Mutating a minibinder against plant acyl-CoA-binding protein

The starting design was a helical minibinder of 68 residues, set against acyl-CoA-binding protein from a flowering plant (Mesangiospermae). All structures were computer models, and the binding effects were predicted from them, not measured.

Target sequence: MGLKEEFEEHAEKVKTLPAAPSNDDMLILYGLYKQATVGPVNTSRPGMFNMREKYKWDAWKAVEGKSKEEAMGDYITKVKQLFEAAGSS

Starting design: SLEDYLSGEAVREARAFAESFYEEASKKFGSAEAILSRLQFMILLNDGKFSSEEVDLQEELVRERIRQ

Predicted complex (target, then binder):
Amino acid sequence: MGLKEEFEEHAEKVKTLPAAPSNDDMLILYGLYKQATVGPVNTSRPGMFNMREKYKWDAWKAVEGKSKEEAMGDYITKVKQLFEAAGSS
Amino acid sequence: SLEDYLSGEAVREARAFAESFYEEASKKFGSAEAILSRLQFMILLNDGKFSSEEVDLQEELVRERIRQ
Repeated sequence: MGLKEEFEEHAEKVKTLPAAPSNDDMLILYGLYKQATVGPVNTSRPGMFNMREKYKWDAWKAVEGKSKEEAMGDYITKVKQLFEAAGSS
Repeated sequence: SLEDYLSGEAVREARAFAESFYEEASKKFGSAEAILSRLQFMILLNDGKFSSEEVDLQEELVRERIRQ
């Protein structure tokens, strides 16, 4: 199975996590997903009219130095870590 | 208004999403906080698939169901 296919599998699988990740982990996943599918940030930082959009953009900006392939790998690793944490004490 | 920007079908779809989401989430999660956290996760995972207005309607409808 190729990297992109495994990435897409984990993007679907993460929806089945037994509990929502922390806000920080949700944003880490979001930033890596955008970097993996779009590449580096290509929009201006949102203004103060919507803090959720600002947090999303900052999470994407934070990973802009990663290649798409690196972002895919890191996304997969993060999803596996979240499932491991959910399944063990 | 949101209805001016959303077709009748888009409103129906946002309502269907919210009802389906709440039906499943209320079986799995025992608190409003857990349900709302799951909703925020799904919204982030669906980024770009719905307009801002559609997301706002989905959130409002789920919160309404929680209050019931």

The binder lay with its second helix against the target. From that helix, F41 packed among target V14, L17, A20, P21, M26 and L29, and L44 rested on target M26, Y30 and K56. Binder M42 and L45 met target K15, with L45 also reaching V14, while binder R38 hydrogen-bonded to the backbone of target K15 and L17.

In the binder's loops, F29 leaned on target P18, and K49 sat near the like charge of target K15. Binder D47 packed against and hydrogen-bonded to target Y30, and formed salt bridges with target K34 and K56. Each step mutated the best design so far, the incumbent, and was compared with it.

Step 1 introduced R38L+L44M, and binding was expected to fall far below the incumbent's. The variant could not be placed reliably on the target. Leucine cannot make arginine's side-chain hydrogen bonds, and methionine put a more flexible chain where L44 had met target M26, Y30 and K56. Either mutation could have been responsible, and neither was kept.

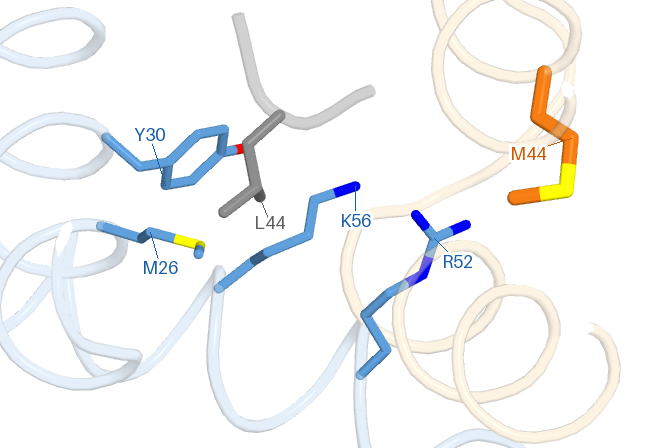
L44M overlaid on the earlier pose, with the old side chain gray, the new one orange, and target M26, Y30, R52 and K56 blue. Here and below, any dashes link polar atoms that lie close in one sampled model; the description keeps to bonds found in a majority of the models.

Step 2, binder E53A, was predicted to leave the complex about as stable as before. Neither glutamate nor alanine at this third-helix position kept up any contact with the target, which suggested that the charge mattered little to binding. The starting design remained the incumbent.

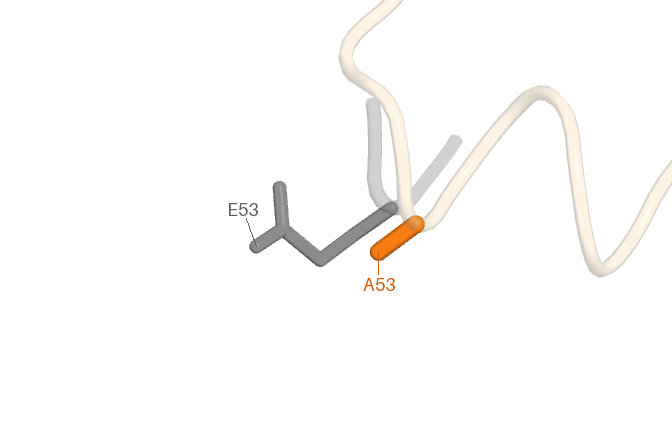
Binder E53A, with no target residue near enough to draw.

In step 3, carrying A10G+S52N, the binder improved in predicted binding. Position 10, in the first helix, had no lasting target contact before or after. In the third helix, S52 had none either, but the longer asparagine grazed target R52 and E53. So light a touch did not clearly explain the gain, and neither mutation was tested alone. Both were carried forward in the new incumbent.

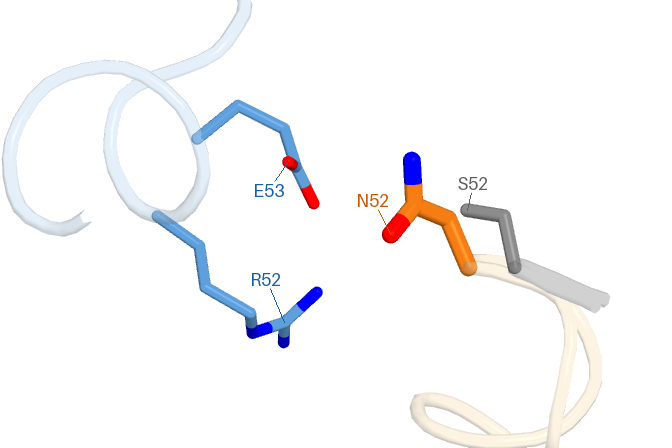
Binder S52N beside target R52 and E53.

With L44K in step 4, binding was expected to decrease sharply. The leucine had been nestled against target M26, L27, Y30 and K56, whereas the lysine variant found no dependable binding position. A positive charge was probably a poor match for this largely nonpolar patch, especially with a target lysine alongside.

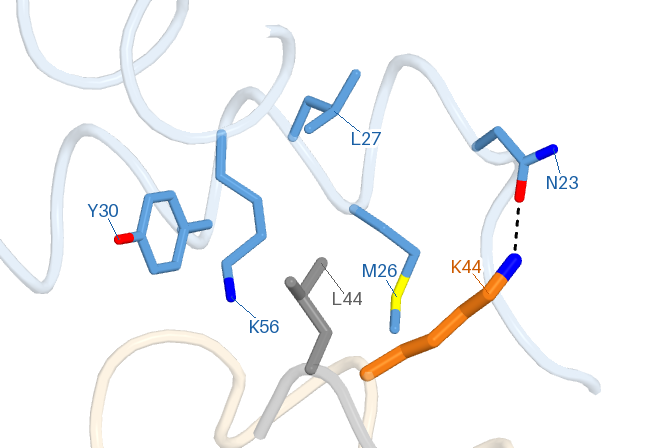
L44K among target N23, M26, L27, Y30 and K56.

The modelled outcome of step 5, N52Y, was a less stable complex. Where asparagine had only brushed target R52 and E53, tyrosine packed against target N50 and E53. The ring may have shielded these polar groups from water without offering enough in return, although the contacts alone did not settle this. Binder N52 stayed.

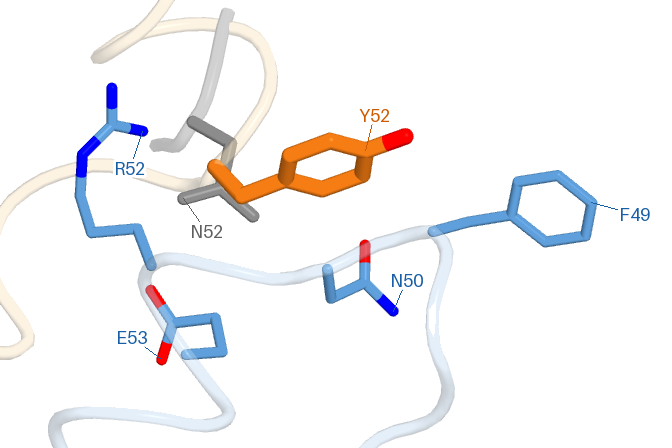
Binder N52Y with target F49, N50, R52 and E53.

Bearing S37Y+R38F in step 6, the binder was severely impaired in computed binding. S37 had lightly touched target A20 and M26, and the incumbent's R38 had hydrogen-bonded to the backbone of target K15, L17 and P18. With adjacent rings in their place, no trustworthy arrangement emerged. Crowding at 37 and lost hydrogen bonds at 38 were both plausible causes.

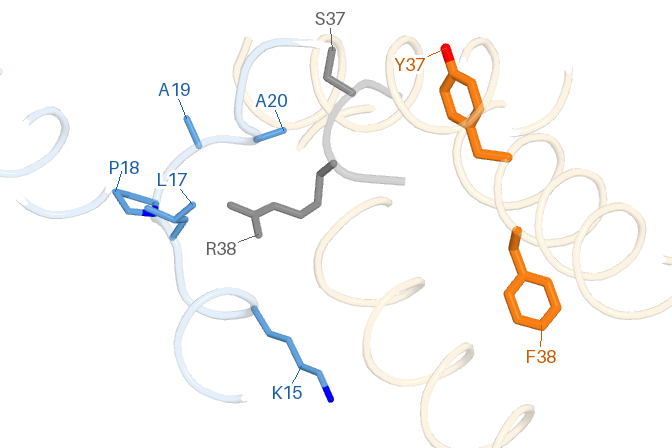
S37Y+R38F superposed on the earlier pose, near target K15, L17, P18, A19 and A20.

Step 7 combined R38L+V55S, and a large drop in binding was expected. The model gave no clear placement for the binder. Besides removing arginine's hydrogen-bond donors, the pair put a small polar serine where V55, on the third helix, had packed against target R52. The two losses could not be weighed separately.

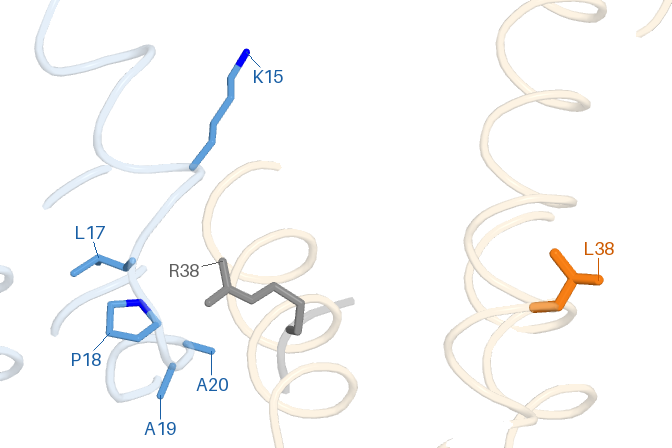
R38L laid onto the earlier pose, beside target K15 and L17 through A20.

Step 8, F29L+R38Y, was predicted to destabilize the complex greatly. The binder gave up the ring that had skimmed target P18, together with the arginine that held the nearby target backbone, and its position became uncertain. Both mutations faced the same target loop, so either or both might have loosened the hold there.

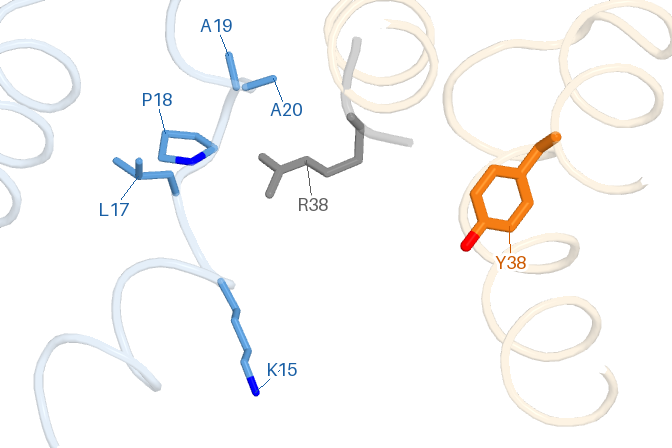
R38Y overlaid on the earlier pose, with target K15, L17, P18, A19 and A20.

With R38W in step 9, the binder was improved in modelled binding. Arginine's hydrogen bonds to the target backbone gave way to tryptophan packing against target K15, L17, A19 and A20, and binder F29 gained packing on target A19. The broad indole ring probably suited this stretch of small and aliphatic side chains, covering enough surface to outweigh the lost bonds. R38W joined A10G+S52N in the incumbent.

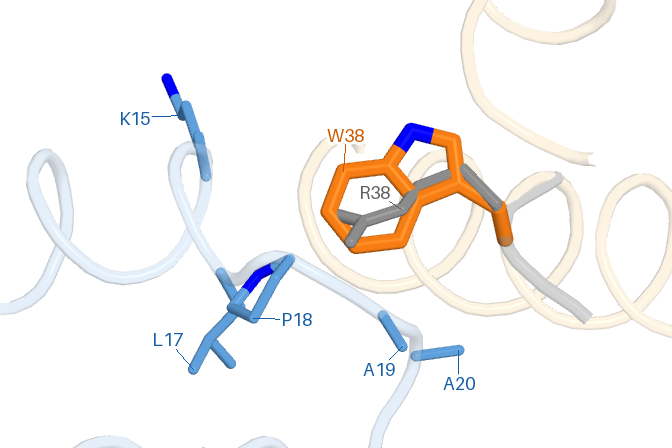
R38W alongside target K15, L17, P18, A19 and A20.

Once L45A was made in step 10, binding was expected to decrease relative to the new incumbent. Leucine had packed against target V14, whereas alanine only just reached target K15. Binder M42 picked up packing on that lysine, but this apparently did not make up for the lost hydrophobic contact with the valine.

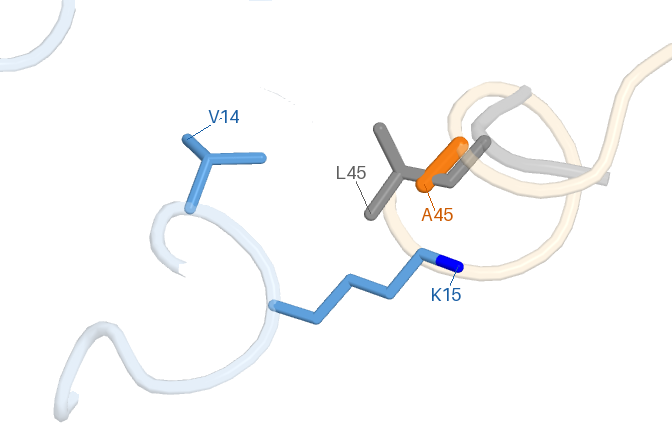
L45A next to target V14 and K15.

Step 11, Q40L, left the computed stability of the complex essentially unchanged. At this second-helix position, leucine turned a glancing contact with target M26 into fuller packing. Binder N52 also gained a hydrogen bond to target R52 and packing on target E53, but binder L44 lost its packing on target Y30. The gains and the loss may have cancelled, and Q40 was retained.

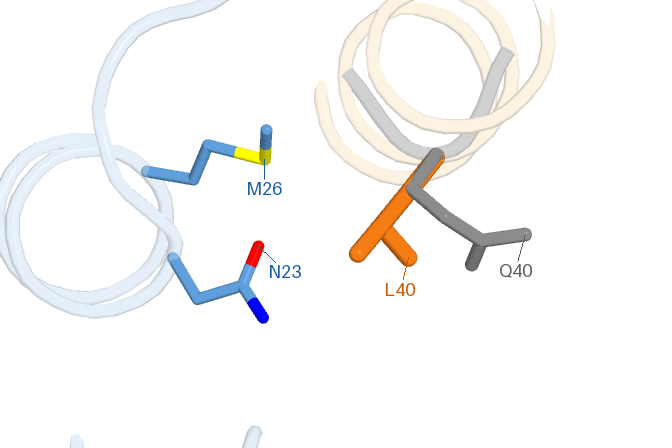
Q40L near target N23 and M26.

Carrying D47R in step 12, the binder was weaker in predicted binding. Aspartate had packed against and hydrogen-bonded to target Y30 while forming a salt bridge with target K56. Arginine instead lay against target Y33 and hydrogen-bonded to target Y75. These new contacts seemingly did not repay the cost of reversing a charge near the target's lysines.

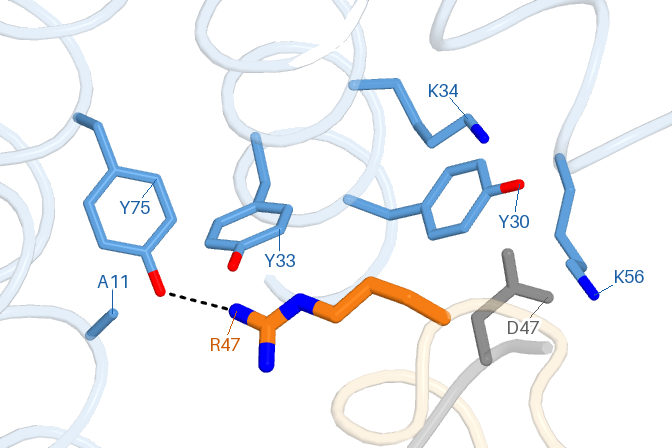
D47R among target A11, Y30, Y33, K34, K56 and Y75.

For step 13, W38Y+L45F, binding was expected to decline steeply. Y38 hydrogen-bonded to the backbone of target K15 and L17 and packed on L17, A19 and A20, while F45 met target K15 as well as V14. Binder M42 gained packing on target K15, and binder D47 a salt bridge with target K34. However, D47 also came near the like charge of target E53, and binder F29 lost its packing on target A19. The smaller ring at 38 or the bulkier residue at 45 may have disturbed the fit, but the contacts did not account for so large a decline.

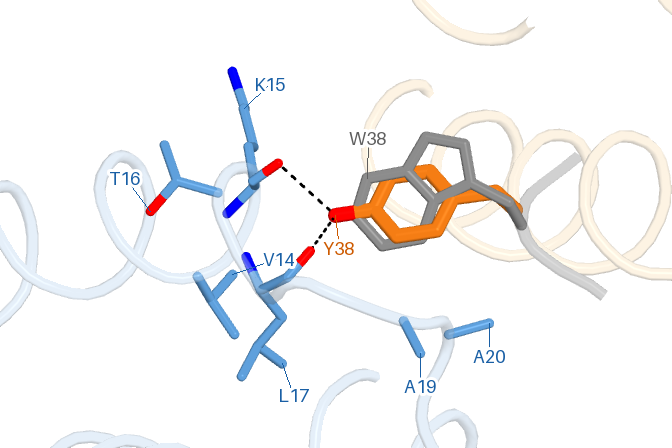
W38Y with target V14, K15, T16, L17, A19 and A20.

The predicted outcome of step 14, W38M+E59F, was a much less stable complex. No convincing bound arrangement was found. A flexible methionine had replaced the indole lying on target K15, L17, A19 and A20, and phenylalanine could not form the salt bridge that E59, on the binder's third helix, had made with target R52. Either loss might have dominated.

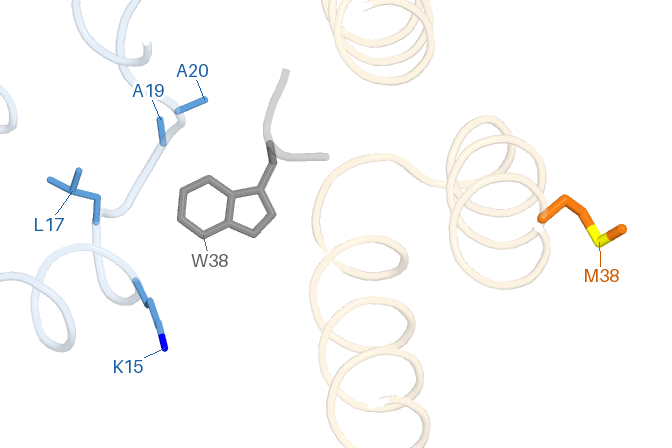
W38M superposed on the earlier pose, beside target K15, L17, A19 and A20.

With D47M in step 15, the binder was heavily impaired in modelled binding. It shifted on the target, and methionine packed against target Y33 in place of aspartate's links to target Y30 and K56. Since a neutral and a positive replacement had both fared worse, the site appeared to prefer a short, negatively charged hydrogen-bond acceptor.

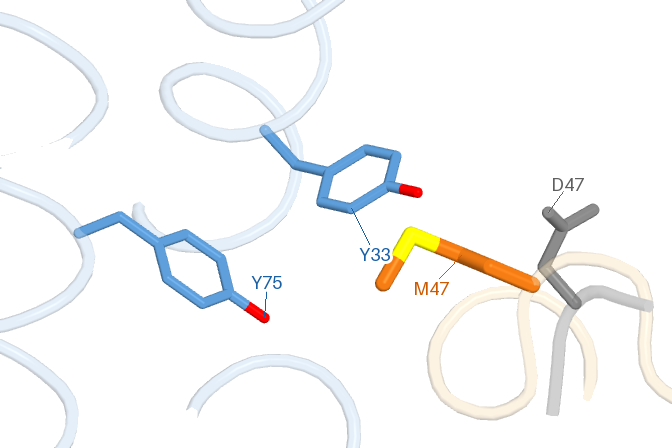
D47M near target Y33 and Y75, with the old binder laid onto the new pose.

Step 16 brought S1G+R12E, and binding was expected to stay roughly level with the incumbent's. Neither the binder's N-terminal residue nor position 12 in its first helix engaged the target consistently, before or after. That probably explained why even a charge reversal was tolerated. The pair was not carried forward.

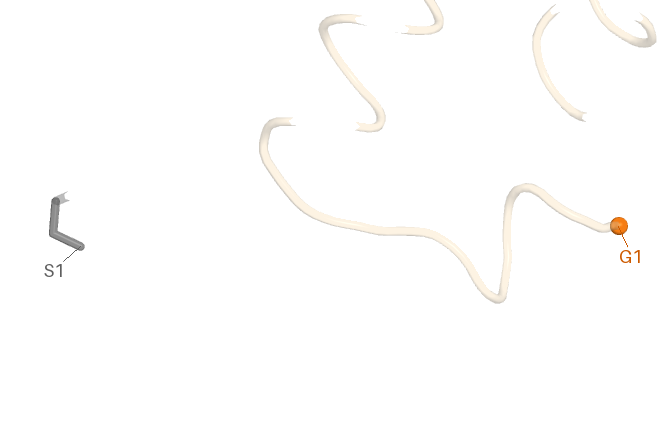
S1G, with the old binder laid onto the new pose and no target residue close enough to show.

Step 17, W38Q, was computed to destabilize the complex. Glutamine made only faint contact with target K15, A19 and A20, where tryptophan had packed against all of these and L17. This single mutation supported the inference that tryptophan's advantage came from its wide, flat surface, which a slim polar side chain could not supply.

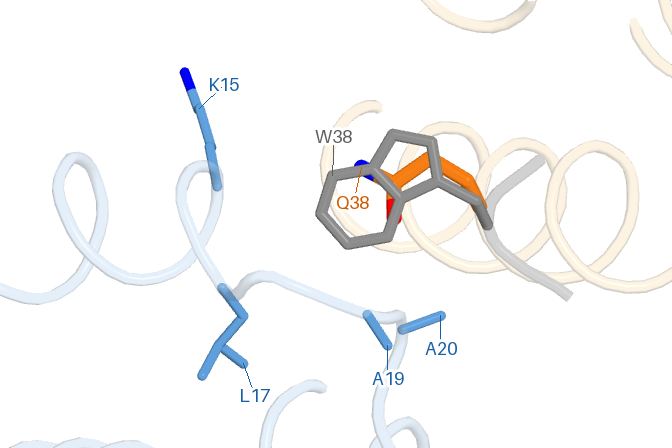
W38Q beside target K15, L17, A19 and A20.

Bearing F29D+E59T in step 18, the binder was far poorer in predicted binding. It could not be positioned with any certainty. Aspartate put a charge where F29 had rested on the methyl group of target A19, and threonine removed the charge that had paired with target R52. As in step 14, the part played by binder E59 was not isolated.

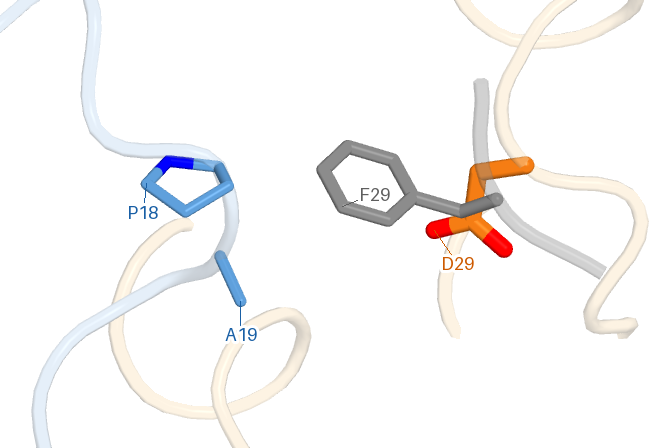
F29D overlaid on the earlier pose, near target P18 and A19.

With F29L in step 19, binding was expected to decrease greatly. Phenylalanine had packed against target A19, and the leucine variant had no well-defined placement. Hydrophobic character alone therefore seemed insufficient here. The ring may have supplied reach or supported the binder's own loop, since its modest target contact hardly explained an effect this large.

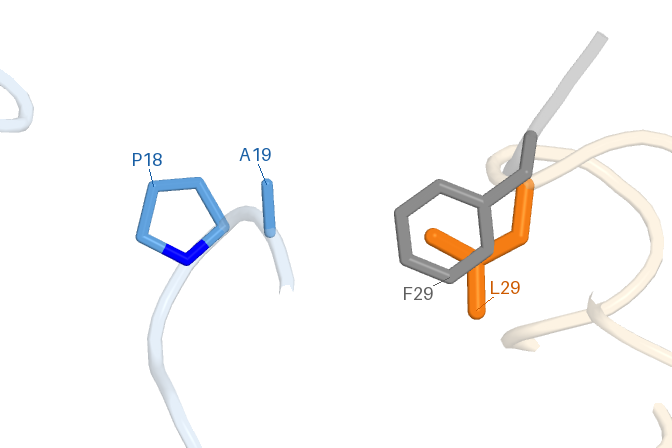
F29L laid onto the earlier pose, with target P18 and A19.

The best design overall was the incumbent from step 9, carrying A10G+R38W+S52N, and its predicted binding was far better than that of the starting design.

Final design: SLEDYLSGEGVREARAFAESFYEEASKKFGSAEAILSWLQFMILLNDGKFSNEEVDLQEELVRERIRQ

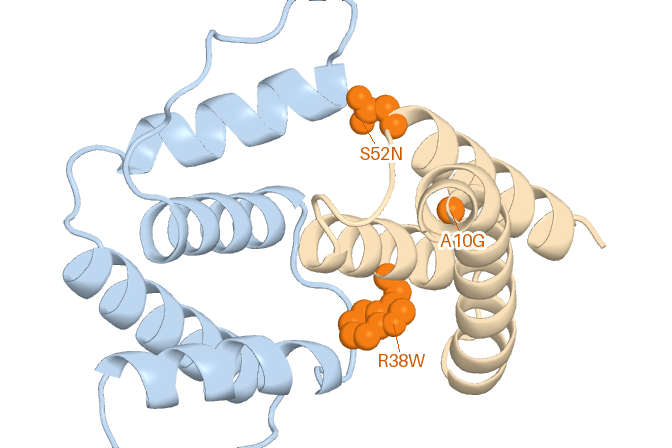
The whole final complex, with the target pale blue, the binder pale orange, and side chains that differ from the start as orange spheres.

Taken together, the predictions favored a hydrophobic face on the binder's second helix, supported by acidic side chains facing the target's basic residues. At position 38 they preferred tryptophan, spread over target K15, L17, A19 and A20, to arginine or glutamine. They favored leucine at 44 against target M26, Y30 and K56, leucine at 45 against target V14, and phenylalanine at 29 against target A19. Binder F41 sat among target V14, L17, P21, M26 and L29, but was never mutated, so the case for a large nonpolar residue there rested on its contacts.

Among polar positions, the predictions favored aspartate at 47, paired with target Y30 and K56. Binder E59 formed a salt bridge with target R52 and looked worth retaining, although it was only changed alongside other mutations. A10G+S52N was favored as a pair, for unclear reasons, while the mutations tried at binder positions 1, 12, 40 and 53 made little difference. The models argued against lysine at 44, alanine at 45, tyrosine at 52, losing the acid at 47, and giving up the aromatic ring at 29.